# Mutating an antibody Fv against DNA ligase

The surface this antibody Fv covers on DNA ligase is mostly helical, mixing basic side chains with aliphatic and aromatic ones.

Target, possibly a single domain: MNRDLAYALIERRRRQILVHSILYYKLDRPLIADHVYDKWAQELIRLQTDYPDIAAHVGYHDEAFQSFTSSTGFDLPLDDPAANRVARDLLTYSERTTK

Starting design: VH: QVQLVQSGAEVKKPGSSVKVSCKASGGTFSGYLVGWVRQAPGQGLEWVGSVLPEDDEENYARKFQGRVTITADKSSNIAYMELTSLRFEDTAVYYCARFRSLNGPPESEDEDYYENVWGQGTTVTVSS VL: QSALTQPPSASGSPGQSVTISCTGTYNDIFSGNYLSWYQQHAGKVPKLMIFEASKRPSGVPDRFSGSKSGNTASLTVSGLQAEDEADYYCSSEILFLPAPVFGGGTKLTVL

The predicted pose of the binder on its target:
Amino acid sequence: MNRDLAYALIERRRRQILVHSILYYKLDRPLIADHVYDKWAQELIRLQTDYPDIAAHVGYHDEAFQSFTSSTGFDLPLDDPAANRVARDLLTYSERTTK
Amino acid sequence: QVQLVQSGAEVKKPGSSVKVSCKASGGTFSGYLVGWVRQAPGQGLEWVGSVLPEDDEENYARKFQGRVTITADKSSNIAYMELTSLRFEDTAVYYCARFRSLNGPPESEDEDYYENVWGQGTTVTVSS
Amino acid sequence: QSALTQPPSASGSPGQSVTISCTGTYNDIFSGNYLSWYQQHAGKVPKLMIFEASKRPSGVPDRFSGSKSGNTASLTVSGLQAEDEADYYCSSEILFLPAPVFGGGTKLTVL
Repeated sequence: MNRDLAYALIERRRRQILVHSILYYKLDRPLIADHVYDKWAQELIRLQTDYPDIAAHVGYHDEAFQSFTSSTGFDLPLDDPAANRVARDLLTYSERTTK
Repeated sequence: QVQLVQSGAEVKKPGSSVKVSCKASGGTFSGYLVGWVRQAPGQGLEWVGSVLPEDDEENYARKFQGRVTITADKSSNIAYMELTSLRFEDTAVYYCARFRSLNGPPESEDEDYYENVWGQGTTVTVSS
Repeated sequence: QSALTQPPSASGSPGQSVTISCTGTYNDIFSGNYLSWYQQHAGKVPKLMIFEASKRPSGVPDRFSGSKSGNTASLTVSGLQAEDEADYYCSSEILFLPAPVFGGGTKLTVL
């Protein structure tokens, strides 16, 4: 994999996994299917394993995601204010589009 | 080049089902997301759902969840969209399109994430 | 209600420039950089004009340009011509959802 692409995908998957972990574990309002979450989590773990030097310097919850070695986000920083704002905004958007 | 050819127009009664086909010729669906977009008369474009044929991974817009099934047959390069429990507001032109997958393999390093291949559209009319 | 808001209409005279905006309804909507612009003439299939916010497919005139800043993307049509009269849609993958969305569309009228 191209290293610039690996950097971009690691950051993208971290943001996705944190927000959806908040939706699932904290808010009990999941917005994606379990298999989608699991696929993104497994991709993130694989990318971080294959590119550990990139994973250490992404700049988005580097320490928290270093210990992300299973496909579950229960131990992630679920109290992060910015991620919680995104999760609530996404719920509002989802409620409007399902109507 | 690649062309997506869809099945013909359908006239259906409320409560029935429709299944629209989309065949790739001169190319393949492999490595691409196959998406379905609809457009009701005088309205904008609306995402219905998609399938990633490599993994048989489907995703549906929430308003269609439970009523839509999207599949793809890799060996024939034909994708299908089936919409059930049809309502009058399902009257629309339904397009299939081949999109660059966000989960696609890294071998697509040309970084060509755009999709330029749309089917001609299939008009589905729901009328009693 | 789309996550992407476009003005319902825009207009300009031949030879002028017109800019159509596409604004996300919440923060970080464009962090994935998968924003596209489509042109659709009445009765026709949508045509990709811009991908990745600012890139033009082969065959699209360079008077069509795209940009993105923060939570707003823009399509600019310079040297406006009569055939540019069409509906224009932005489309983006919402970072946190597995599928793209379309803006509501902008009807561009050439006066």

Numbering is sequential along each chain. Antibody residues are marked heavy or light; unmarked residues belong to the target. All structures and mutation effects are inferred from computer predictions, and none is measured. Each mutant is made from the best design so far and compared with it.

## Heavy E109F

Problem: Heavy E109, in CDR-H3, only grazes N2. Which way does predicted affinity move with phenylalanine here?

Solution: Upward, and the mutation is kept. The ring packs against L5, probably a better partner for it than for a carboxylate. Heavy L102 and heavy N103 also gain contact with R12.

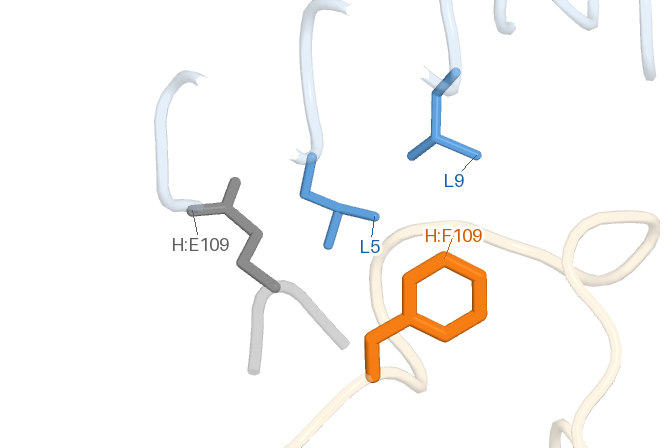
Heavy E109F near L5 and L9, with the old binder overlaid on the new pose, the old side chain gray, the new one orange and target residues blue. Each close-up shows one of several predicted models, with close polar atoms joined by dashes; a bond that most other predictions lack is treated as absent in the text.

## Heavy N103Q, light Y26R and light L95G

Problem: Heavy N103 hydrogen-bonds to R12, Q16 and W40. Light Y26 lies against D89 and Y93 and hydrogen-bonds to R96, while light L95 contacts R12 and Q16. Should we expect these mutations to leave binding intact?

Solution: No, predicted binding becomes far worse, and the mutant is dropped. It cannot be placed reliably on the target, and no single mutation can be blamed.

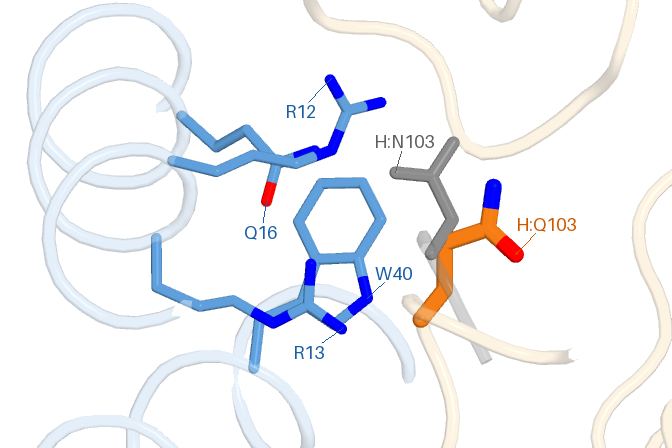
Heavy N103Q with R12, R13, Q16 and W40.

## Heavy L102E

Problem: Heavy L102, in CDR-H3, rests on L9 and R12, its backbone hydrogen-bonded to R13. Does glutamate affect modelled binding?

Solution: It seems to: predicted binding weakens greatly, so leucine stays. Glutamate forms a salt bridge with R13, but the pose shifts and heavy N103 loses its hydrogen bonds. Leucine's hydrophobic packing probably positions the loop in a way the charge pair cannot.

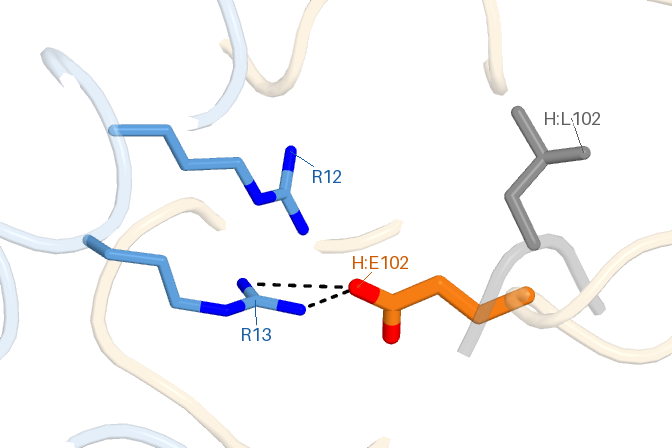
Heavy L102E with R12 and R13, the old binder overlaid on the new pose.

## Heavy P105S, light Y26Q and light L95Y

Problem: Heavy P105 brushes E43, light Y26 contacts D89, Y93 and R96, and light L95 contacts R12 and Q16. Is this combination predicted to be affinity-enhancing, affinity-reducing or affinity-neutral?

Solution: Affinity-reducing in the model, so it is discarded. The serine finds no lasting partner and the glutamine only skims the target, although the new tyrosine adds packing on R15. Losing the ring of light Y26 may contribute, but the effects cannot be separated.

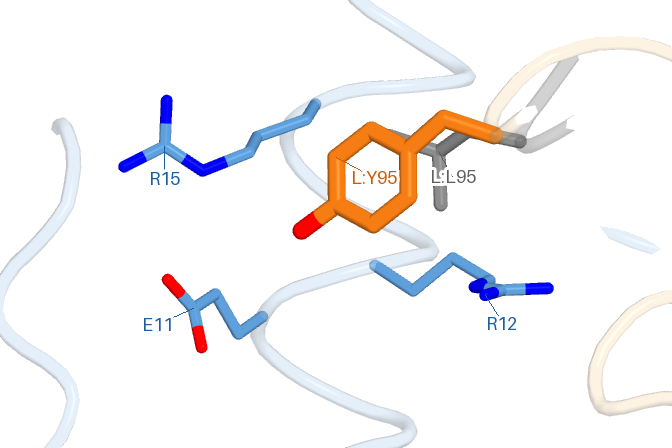
Light L95Y with E11, R12 and R15.

## Light I94T

Problem: Light I94, in CDR-L3, packs against Y93. Where does threonine take the computed affinity?

Solution: Downward, and isoleucine remains. Threonine leaves Y93 and merely grazes R12. Being smaller and more polar, it may fill this space less well.

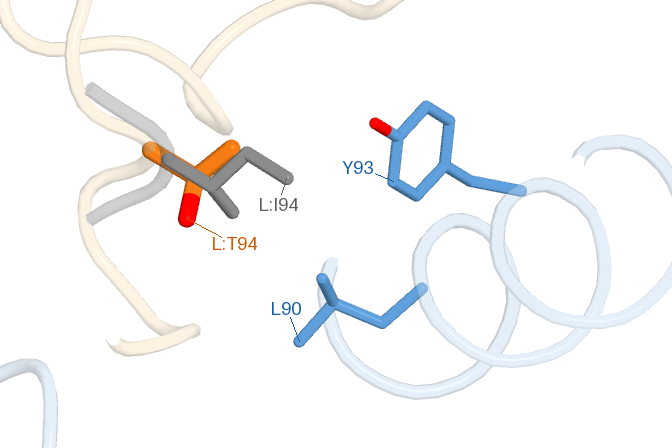
Light I94T with L90 and Y93.

## Light F96I

Problem: Light F96, in CDR-L3, nestles among R15, Q16, V19, V86 and L90, with a backbone hydrogen bond to H20. Should we expect isoleucine to change binding?

Solution: Yes, predicted binding worsens, and the mutant is set aside. Isoleucine packs only against H20 and L90. It is probably too short to span a pocket that the ring fills.

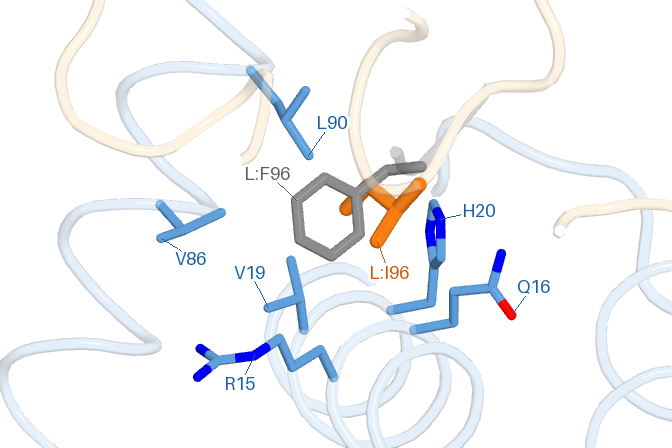
Light F96I with R15, Q16, V19, H20, V86 and L90.

## Heavy N103D

Problem: Heavy N103 hydrogen-bonds to R12 and Q16 and, through its backbone, to W40. Does aspartate alter modelled binding?

Solution: Apparently so: predicted binding weakens, and asparagine is retained. Aspartate only brushes R13 and K39, and neighbouring loop contacts disappear. Despite the basic surroundings, the site seems to prefer a neutral amide, which can both donate and accept hydrogen bonds.

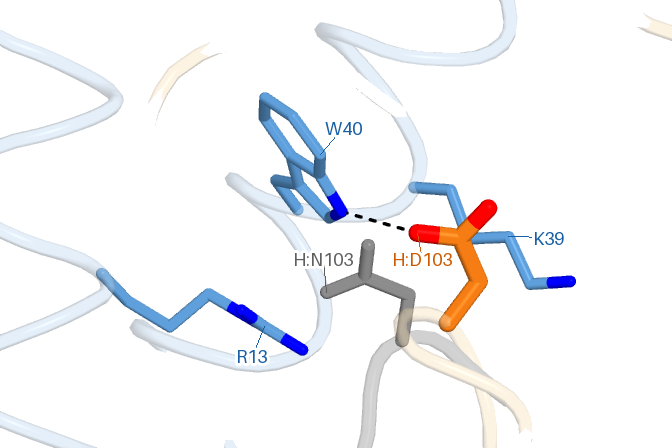
Heavy N103D with R13, K39 and W40, the old binder overlaid on the new pose.

## Light L97W

Problem: Light L97, in CDR-L3, lies against L90. Would you class tryptophan as enhancing, reducing or neutral for predicted affinity?

Solution: Reducing, so it is not carried forward. Tryptophan packs on Y93 and S94 instead of L90. Its bulk may keep it from settling where leucine sits.

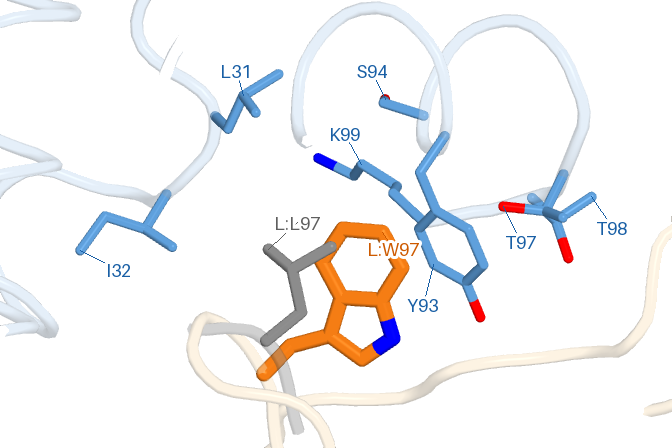
Light L97W with L31, I32, Y93 and S94.

## Light Y26L

Problem: Light Y26, in CDR-L1, packs against D89 and Y93 and hydrogen-bonds to R96. In which direction does leucine move predicted affinity?

Solution: Downward, so tyrosine stays. Only the Y93 contact survives, suggesting that tyrosine's reach and hydroxyl help at this partly polar site.

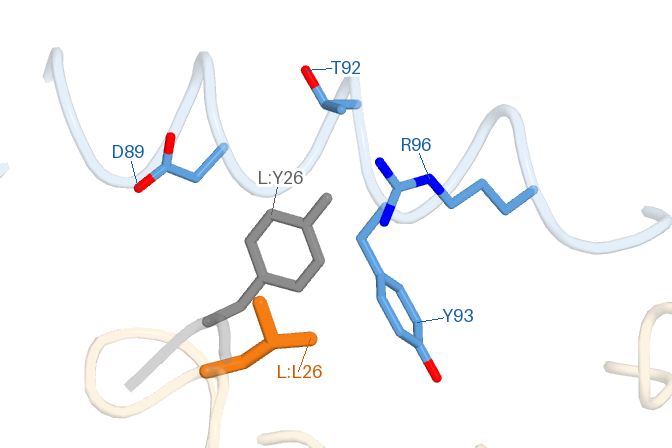
Light Y26L with D89, T92, Y93 and R96.

## Light L95G

Problem: Light L95, in CDR-L3, rests on R12, its backbone hydrogen-bonded to Q16. Should glycine alone be expected to preserve binding?

Solution: No, predicted binding changes for the worse, and the mutant is dropped. The backbone bond persists, but the R12 packing goes. Arginine's long hydrocarbon stem probably benefits from leucine's cover, and glycine may also loosen the loop.

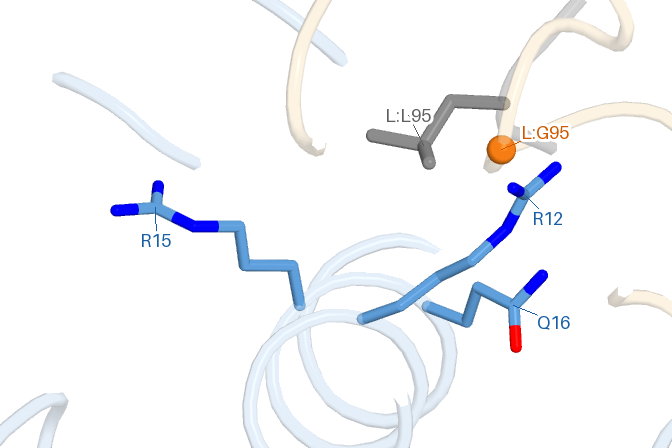
Light L95G with R12, R15 and Q16.

## Light E93D, F96Y and L97F

Problem: Light E93 forms a salt bridge with R12, light F96 occupies the pocket around V19, and light L97 touches L90. Do these mutations affect modelled binding?

Solution: They appear to: predicted binding improves, and all three are kept. Aspartate preserves the salt bridge, tyrosine preserves the pocket contacts, and the new phenylalanine reaches L31, I32 and Y93. That broader packing may outweigh lost heavy-chain contacts with R12 and W40, but no mutation can claim the credit alone.

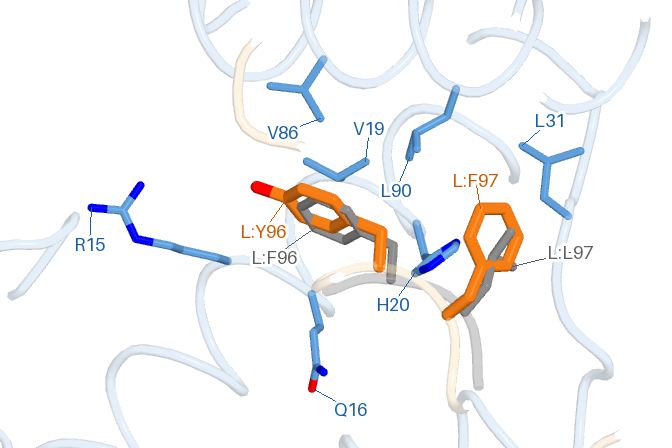
Light F96Y and L97F with R15, Q16, V19, H20, L31, V86 and L90.

## Light A99I

Problem: Light A99, in CDR-L3, has no consistent target contact. Is isoleucine expected to be affinity-enhancing, affinity-reducing or affinity-neutral?

Solution: Affinity-enhancing by prediction, and it is carried forward. Isoleucine has no consistent contact either, but the pose shifts and the heavy chain gains hydrogen bonds to L31, H35 and K39. The effect is presumably indirect, perhaps through loop shape.

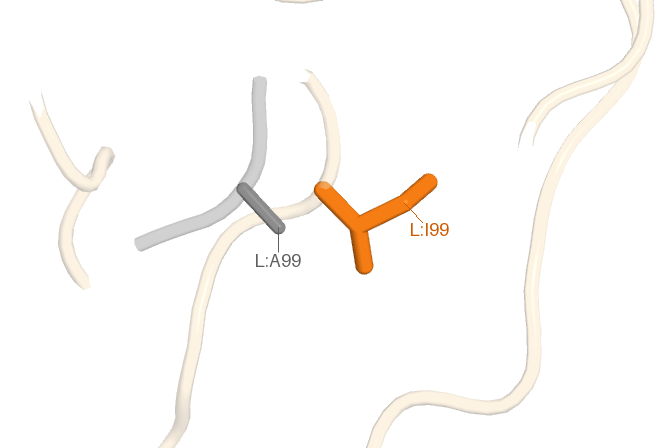
A close-up of light A99I.

## Light D93E

Problem: Light D93 pairs with R12 in a salt bridge. Which way does predicted affinity go when glutamate returns?

Solution: Upward, and the reversal is kept. The bridge remains and heavy L102 regains contact with L9, R12 and R13, though some other heavy-chain bonds are lost. The longer side chain may hold R12 where both chains can engage it.

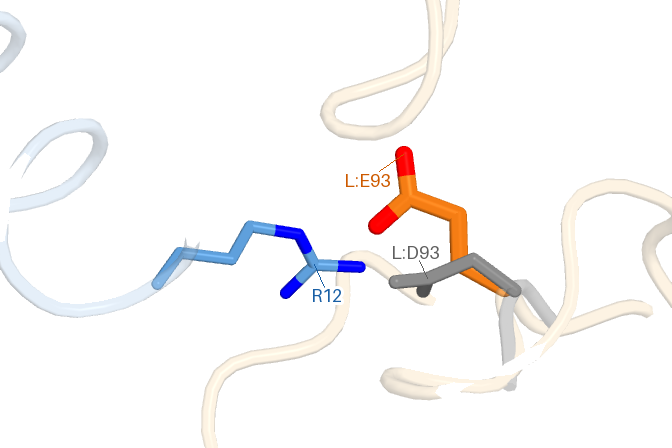
Light D93E with R12.

## Light I94F

Problem: Light I94 now only skims R12. Should we expect phenylalanine to change binding?

Solution: Yes, for the worse in the prediction, so isoleucine stays. The ring packs on Y93, but light N33 loses its hydrogen bond to R12. Since threonine also fares worse, isoleucine's size and shape may matter more than reaching Y93.

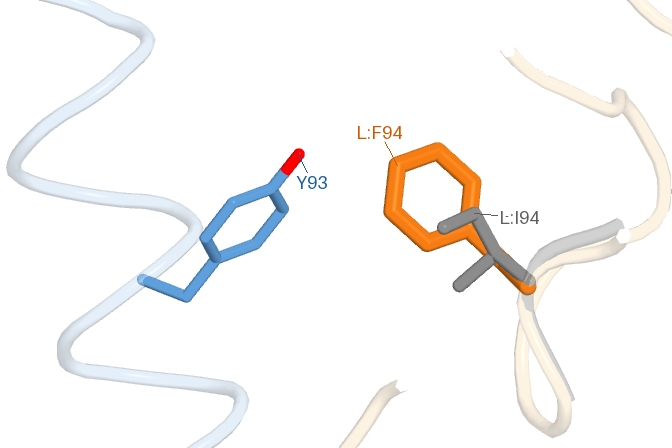
Light I94F with Y93.

## Heavy L102H

Problem: Heavy L102 again contacts L9, R12 and R13. Does histidine make a difference to modelled binding?

Solution: It seems to: predicted binding weakens sharply, and the mutant is discarded. Histidine makes no lasting contact, heavy N103 releases R12 and Q16, and heavy D55 loses its salt bridge with K39. As with glutamate, a polar replacement appears to unseat the loop.

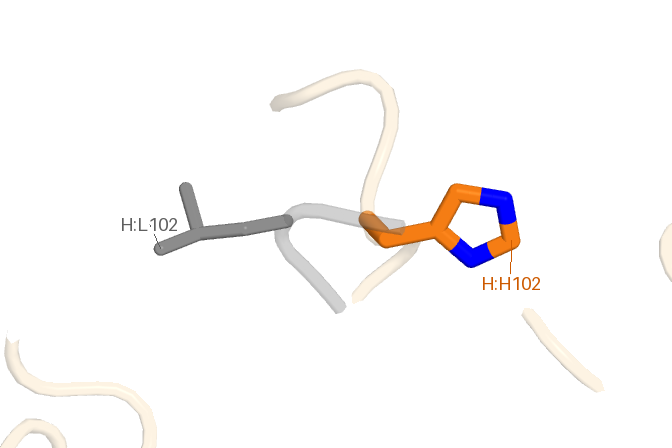
Heavy L102H, with the old binder overlaid on the new pose.

## Light N33E

Problem: Light N33, in CDR-L1, hydrogen-bonds to R12. Does glutamate count as enhancing, reducing or neutral for predicted affinity?

Solution: Strongly reducing, so asparagine remains. Glutamate finds no stable partner, and heavy L102 leaves L9. It may be too long here, or be repelled by light E93, which already pairs with R12.

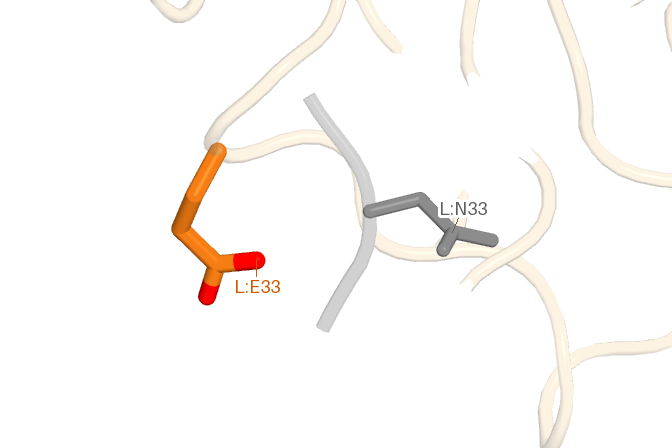
Light N33E, with the old binder overlaid on the new pose.

## The resulting design

The best design overall carries heavy E109F and light F96Y, L97F and A99I. Its interface is confidently modelled, and its predicted binding is far better than the starting design's.

Final design: VH: QVQLVQSGAEVKKPGSSVKVSCKASGGTFSGYLVGWVRQAPGQGLEWVGSVLPEDDEENYARKFQGRVTITADKSSNIAYMELTSLRFEDTAVYYCARFRSLNGPPESFDEDYYENVWGQGTTVTVSS VL: QSALTQPPSASGSPGQSVTISCTGTYNDIFSGNYLSWYQQHAGKVPKLMIFEASKRPSGVPDRFSGSKSGNTASLTVSGLQAEDEADYYCSSEILYFPIPVFGGGTKLTVL

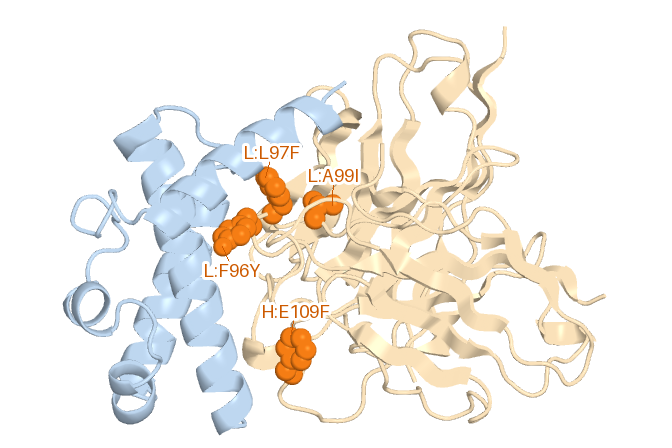
The whole final complex, with the target pale blue, the binder pale orange and side chains that differ from the start as orange spheres.

## What this target wants

The predictions favor surrounding R12 with complementary chemistry: glutamate at light 93, asparagines at light 33 and heavy 103, and leucines at heavy 102 and light 95.

They also favor rings on the hydrophobic patches: phenylalanine at heavy 109 against L5, an aromatic at light 96 between V19 and L90, and tyrosine at light 26 beside D89. Phenylalanine at light 97 fits near L31 and Y93, though it is tested only in combination. Isoleucine suits light 94 and light 99, possibly by shaping the loop.

The predictions argue against polar residues at heavy 102, trimming light 95 or light 96, and oversized rings at light 94 or light 97. A basic surface does not welcome acids everywhere: placed at heavy 102, heavy 103 or light 33, each lowers predicted affinity.